Engineer: The target is a translation elongation factor EFTu/EF1A C-terminal domain-containing protein from Strongyloidea.

Target sequence: MALMSVSSKPLCCHRFVASLFLLSHSASHICVGFQATVCIGSVRQTAAIVDMDRPFLEQGKWATVMFELMSAPEHIRSGTPLILRQGRTKGMGEVINVIED

Starting nanobody: QVQLVESGGGSVQAGGSLRLSCAASGNISNVFDMGWFRQGPGKEREGVASIFRRIGSTYYTDSVKGRFTISQDNAKNTIYLQMNSLKPEDTAMYFCAGSTNLDAIIKNPELFDYWGRGTQVTVSS

Co-folded model of the target and the binder:
Amino acid sequence: MALMSVSSKPLCCHRFVASLFLLSHSASHICVGFQATVCIGSVRQTAAIVDMDRPFLEQGKWATVMFELMSAPEHIRSGTPLILRQGRTKGMGEVINVIED
Amino acid sequence: QVQLVESGGGSVQAGGSLRLSCAASGNISNVFDMGWFRQGPGKEREGVASIFRRIGSTYYTDSVKGRFTISQDNAKNTIYLQMNSLKPEDTAMYFCAGSTNLDAIIKNPELFDYWGRGTQVTVSS
């Protein structure tokens, strides 16, 4: 794993920005409003896409995505890998920025 | 294509308040984040506050939390910075900025695409 270039501490948040690569999806694309389980280190809960830098995210493409955690705030650190799963939908990425509560 | 015009700067005594405005014109449909930066004498430009236009989430640098409030009126394509409890250390040229990158935050000024000309804020002791 490459050395992290920025020292950061976990921040308590409901919203964060991440890069997301859509590995597989049963429909043509995902967009704002899509909900899935996100895994970020030890954090595992449902998150919704609340903003995205493109109108649709198709399989095999990247997007920058703002997520909102649907259950409870969590402590999240920028730079942490992100896994997204919901049914047949799978994605991977990285937390870029955390919007502290 | 996007123009940002700041107003509301001026001089005030310590403890006073000012309200800055930034009106955006042009096609701002792809501007995700707007905010304020400042540059004091002999200092590097630093981020102050920003707002994600569609969601309304805000971001503040630590030195202004609790004293400054960023807000928006999207019908007027305008953001505001309410600055309360001003200190001489807040003296700076304040710049409005906007970004077409959703990952832009005020810690990364290089990710902001549009900049205003700035408005001076001077806080005297």

Analyst: All structures and binding outcomes here are computed predictions, not measurements.

Engineer: Does F52Y/T58P, in the binder's CDR2, improve complementarity with the target?

Analyst: No, predicted binding worsens. Binder Phe52 rests against target Met66 and Ile99, while Thr58 only grazes that isoleucine. The candidate has no reliable pose. Proline may distort the backbone, but its effect can't be separated from tyrosine's.

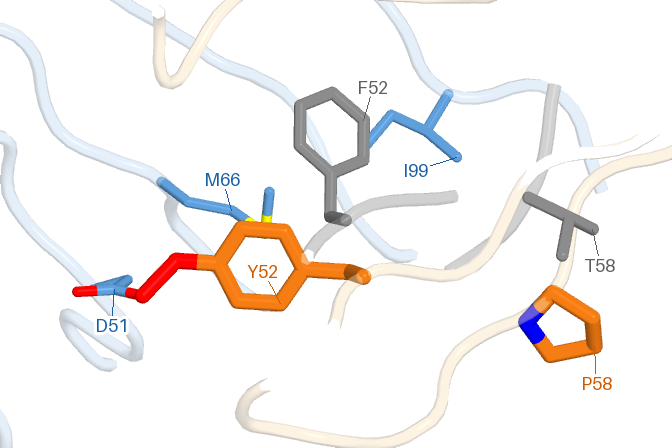
F52Y/T58P, with old side chains in gray, new ones in orange, and target Asp51, Met66 and Ile99 in blue. Here and below, any dashes link polar atoms that lie close in one sampled model; a bond that most other predictions lack is treated as absent in the text.

Engineer: Tell me if F32W/R54N compromises binding.

Analyst: Yes, predicted binding is compromised. Phe32 in CDR1 contacts target Asp53, and Arg54 in CDR2 forms a salt bridge with target Asp51. The new contacts are uncertain, but neutral asparagine cannot keep that charge pair, and tryptophan may be too bulky.

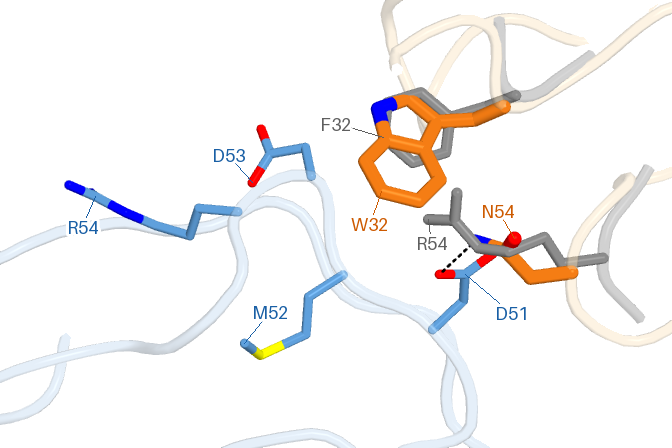
F32W/R54N beside target Asp51, Met52 and Asp53.

Engineer: How would you characterise the impact of R54G/Y59F, both in CDR2, on the bound state?

Analyst: It is predicted to be destabilised, with no dependable pose. Glycine removes the salt bridge to target Asp51, whereas binder Tyr59 only brushes target Val98. Losing arginine is the likelier cause, though it isn't isolated.

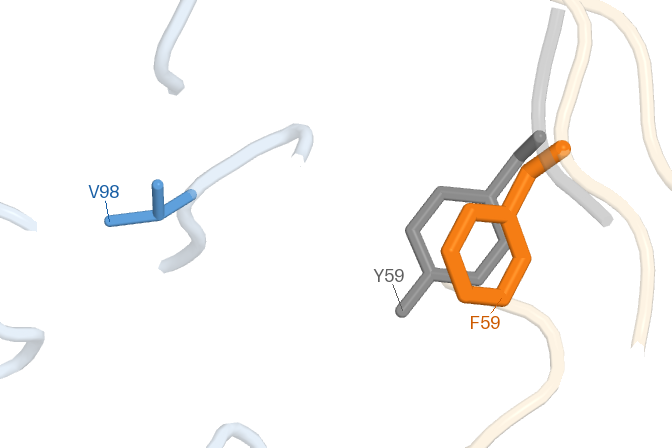
Y59F beside target Val98.

Engineer: Does I55V, in CDR2, improve the fit?

Analyst: Yes, predicted binding improves greatly, and this becomes the template. Isoleucine lies against target Arg15, Val50 and Met66. Valine keeps the latter two, adds target Asp51 and makes a backbone hydrogen bond to Arg15. Binder Arg54 also settles against Asp51, although binder Ser57 loses target Ile99. One carbon fewer probably lets the loop sit closer to the target's strands.

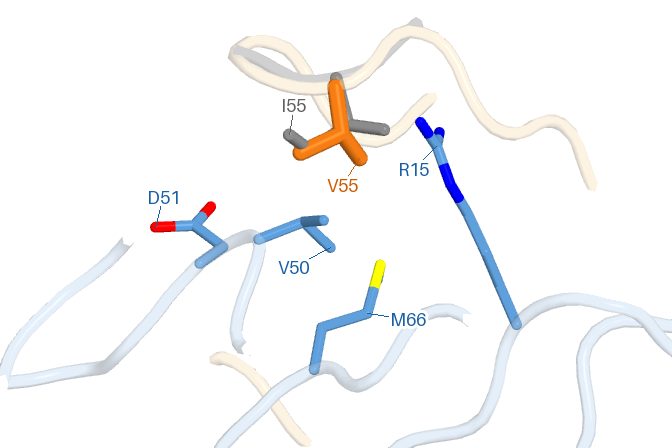
I55V among target Arg15, Val50, Asp51 and Met66.

Engineer: Tell me if I105L, in CDR3, compromises binding.

Analyst: No, predicted binding is about the same. Both side chains lean on target Asn97, which suggests that this contact tolerates either branching pattern. The template keeps Ile105.

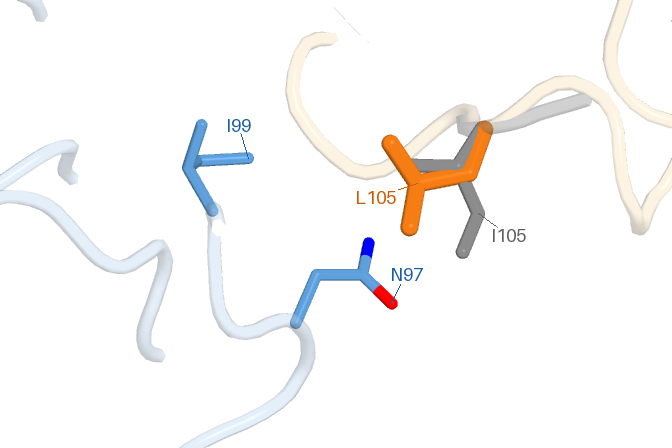
I105L near target Asn97 and Ile99.

Engineer: What does V55Y/L102V do to the bound state?

Analyst: It is predicted to be strongly destabilised, and the candidate can't be placed reliably. In the template, CDR3's Leu102 nestles among target Asp51, Met52, Thr64 and Val65. Valine may fall short there, while tyrosine may crowd binder Val55's site beside target Arg15 and Met66.

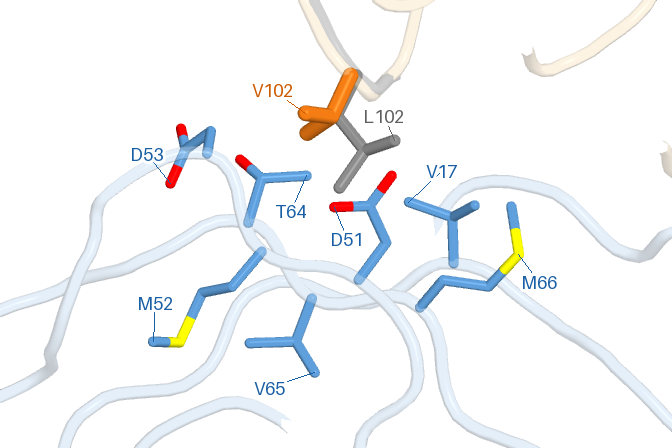
L102V laid onto the template's pose, with target Asp51, Met52, Thr64 and Val65.

Engineer: Does L102F improve complementarity?

Analyst: No, predicted binding worsens sharply. Phenylalanine keeps leucine's partners and adds target Val17, Asp53 and Met66, and binder Phe52 also reaches Val17. But binder Val55 loses its hydrogen bond to target Arg15 and its contact with Val50, and binder Phe32 loses target Asp51. The ring seems to gain its contacts by displacing the neighbouring loops.

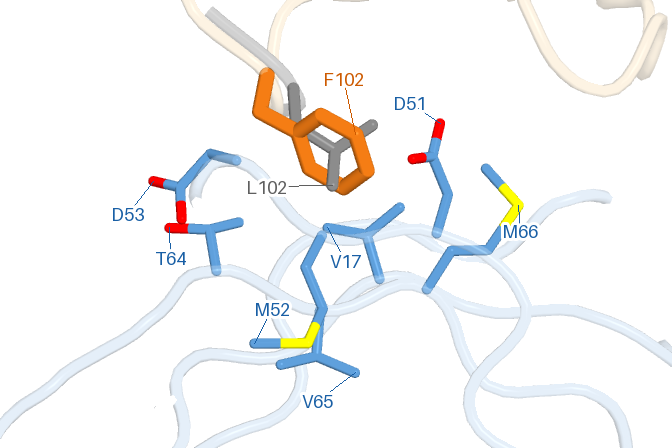
L102F amid target Val17, Asp51, Met52, Asp53, Thr64, Val65 and Met66.

Engineer: Tell me if L102V/I105Y compromises binding.

Analyst: Yes, severely, according to the prediction, and no trustworthy pose emerges. Valine shortens CDR3's reach toward target Met52 and Val65, while tyrosine replaces the aliphatic contact with target Asn97 with a large ring. Either could be responsible.

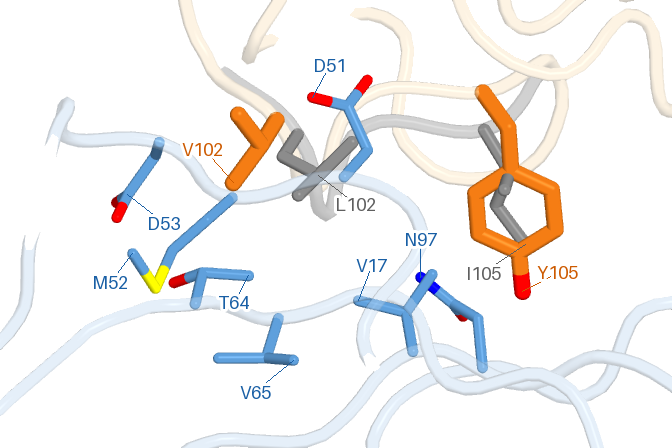
L102V/I105Y laid onto the template's pose, with target Met52, Thr64, Val65 and Asn97.

Engineer: How does S57Y, in CDR2, affect the bound state?

Analyst: The modelled complex is greatly destabilised. Serine hydrogen-bonds to target Arg15. Tyrosine instead lies against target Arg15 and Met66 and hydrogen-bonds to Glu68, while binder Val55 loses its backbone bond to Arg15. The new contacts apparently can't repay the loss of hydrogen bonding to that arginine.

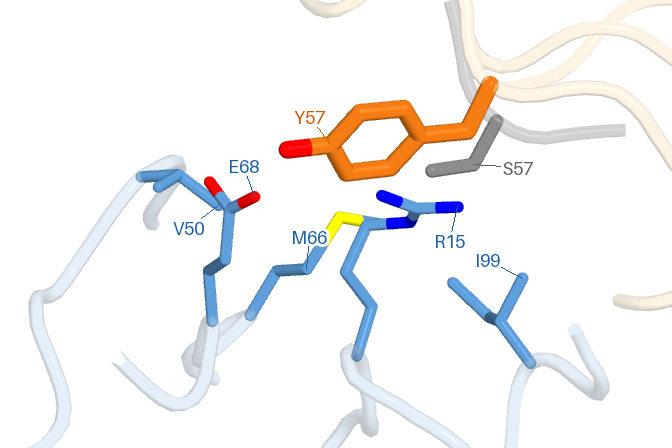
S57Y with target Arg15, Met66 and Glu68.

Engineer: Does Y59V/L102D improve the fit at the interface?

Analyst: No, predicted binding is far worse, with the pose unresolved. Binder Tyr59 hardly meets target Val98, so suspicion falls on replacing Leu102: aspartate would bring a negative charge into a packed site beside target Asp51. A contribution from Y59V remains possible.

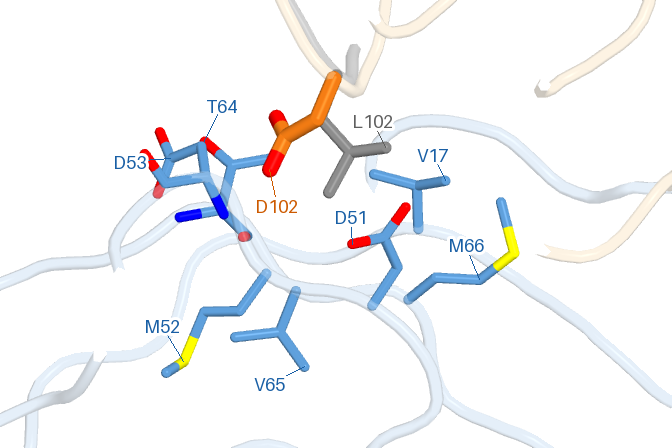
L102D laid onto the template's pose, with target Asp51, Met52, Thor64 and Val65.

Engineer: Tell me if R54N/V55Y compromises binding.

Analyst: Yes, expected binding is heavily compromised. The template's Arg54 pairs with target Asp51 and hydrogen-bonds to the backbone of target Met52, while its Val55 fits against target Val50, Asp51 and Met66. Without a credible new pose, I can only infer that lost charge, added bulk or both unseat CDR2.

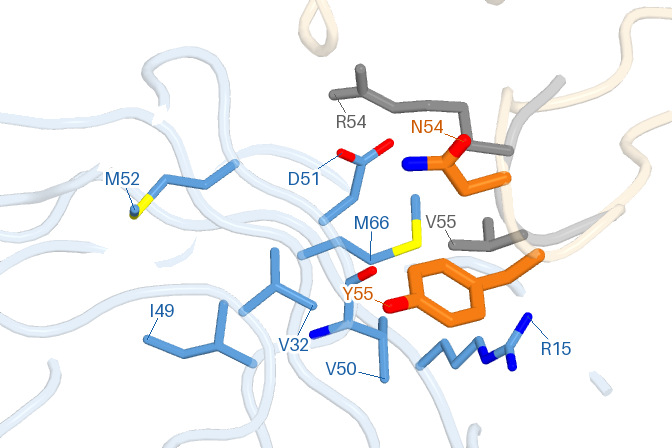
R54N/V55Y laid onto the template's pose, with target Arg15, Val50, Asp51, Met52 and Met66.

Engineer: How would you characterise the impact of F52L on the bound state?

Analyst: It is predicted to be much less stable, with no clear pose. Leucine is still hydrophobic, so covering target Met66 and Ile99 probably takes the reach and flat face of an aromatic ring.

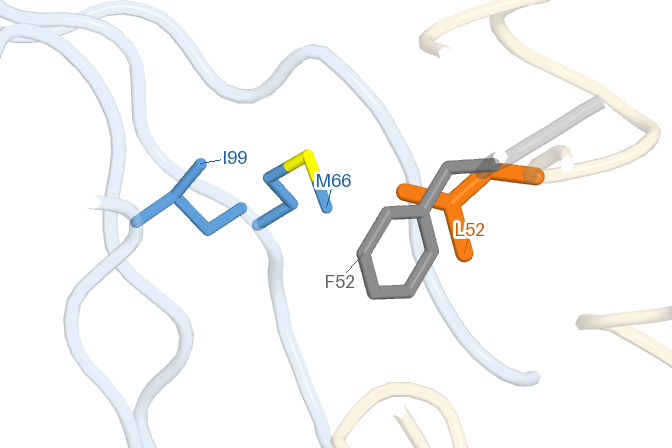
F52L beside target Met66 and Ile99.

Engineer: Does D33L/F52Y improve complementarity?

Analyst: Yes, predicted binding improves, and both mutations join I55V in the template. Tyrosine keeps the ring against target Met66 and Ile99. Binder Ser57 regains Ile99, while framework Lys65 loses its salt bridge to target Glu100. Position 33 in CDR1 has no steady target contact before or after, and neither mutation can be credited alone. Since tyrosine is tolerated here, proline looks the likelier problem in F52Y/T58P, though the backgrounds differ.

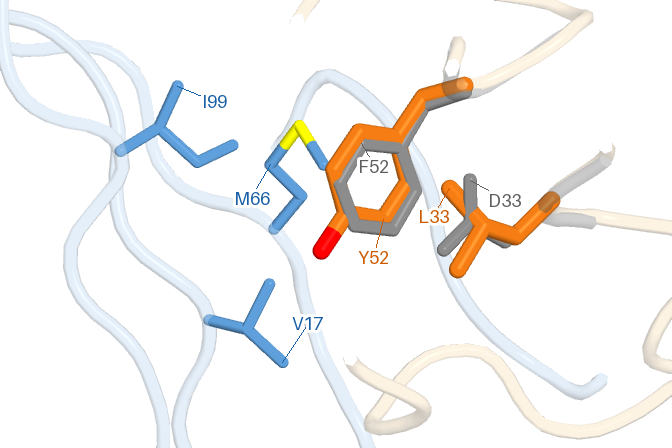
D33L/F52Y with target Val17, Met66 and Ile99.

Engineer: Tell me if N101D/D103S, in CDR3, compromises binding.

Analyst: It doesn't; it strengthens predicted binding, and the template takes both mutations. Serine, like aspartate before it, touches target Ile96 and makes a backbone hydrogen bond to target Asn97. Neither residue at binder position 101 contacts the target consistently. The contacts don't explain the gain, though moving the negative charge might favor the loop's bound shape.

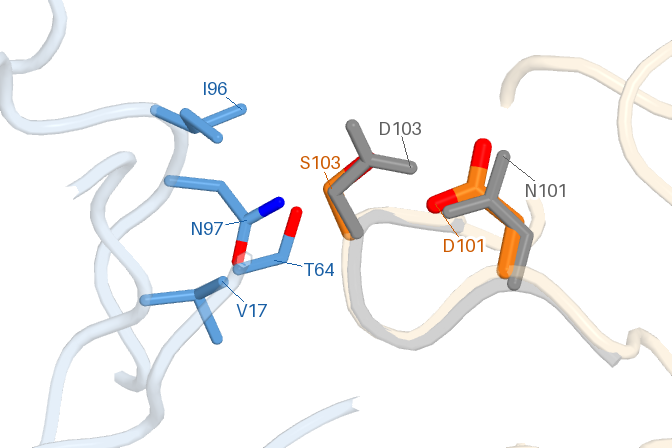
N101D/D103S with target Val17, Thr64, Ile96 and Asn97.

Engineer: What is the impact of Y52L/L102V on the bound state?

Analyst: The prediction is a large destabilisation, with no settled pose. The binder gives up its ring over target Met66 and Ile99 and shortens the side chain reaching target Met52 and Val65. Leucine at 52 is harmful alone in the earlier template, so valine's share is unclear.

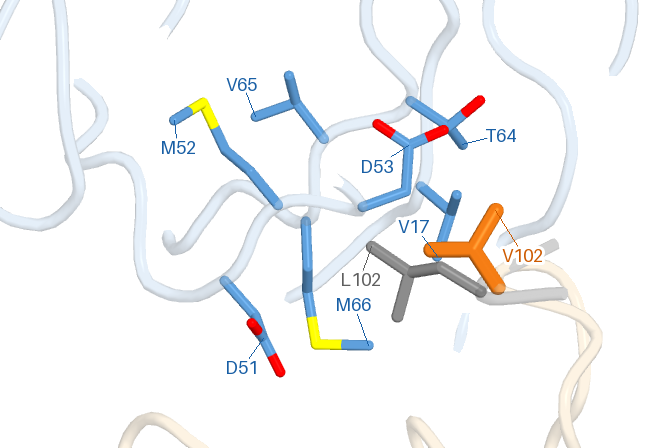
L102V with target Asp51, Met52, Thor64 and Val65.

Engineer: Does F32I, in CDR1, improve complementarity?

Analyst: No, predicted binding is much worse. Phenylalanine spans target Asp51, Met52 and Asp53, where a strand runs into a loop. Isoleucine holds no lasting contact, presumably because it is shorter and lacks the broad ring. Binder Lys65 recovers its salt bridge to target Glu100, but that doesn't compensate.

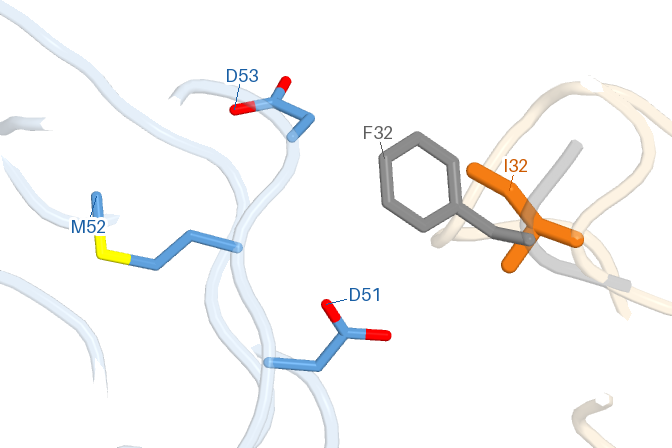
F32I beside target Asp51, Met52 and Asp53.

Engineer: Which design is best overall?

Analyst: The template carrying D33L/F52Y/I55V/N101D/D103S. Its predicted binding is far better than the starting nanobody's, and its interface is modelled with confidence.

Final sequence: QVQLVESGGGSVQAGGSLRLSCAASGNISNVFLMGWFRQGPGKEREGVASIYRRVGSTYYTDSVKGRFTISQDNAKNTIYLQMNSLKPEDTAMYFCAGSTDLSAIIKNPELFDYWGRGTQVTVSS

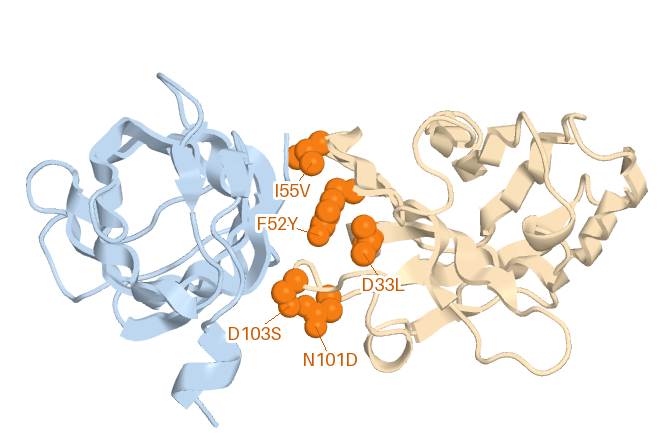
The final complex, with the target in pale blue, the binder in pale orange and the side chains that differ from the start as orange spheres.

Engineer: What does this target want from a binder?

Analyst: The predictions favor closely sized side chains across the CDRs. On the binder, that means phenylalanine at 32 over target Asp51 to Asp53, an aromatic ring at 52 over target Met66 and Ile99, and leucine at 102 against target Asp51, Met52, Thor64 and Val65. Small residues, valine at 55 and serine at 57, preserve hydrogen bonding to target Arg15. Arginine at 54 suits target Asp51, although the evidence comes only from paired mutations.

In CDR3, Ser103 meets target Ile96 and Asn97, and either isoleucine or leucine serves at 105. D33L/F52Y and N101D/D103S are favored as pairs.

The predictions disfavor aliphatic replacements for the rings at 32 and 52, and large rings at 57 or 102. Less certainly, they disfavor tyrosine at 55, proline at 58, and valine or aspartate at 102. Extra contacts are not expected to help when they cost the binder its hydrogen bonding to target Arg15.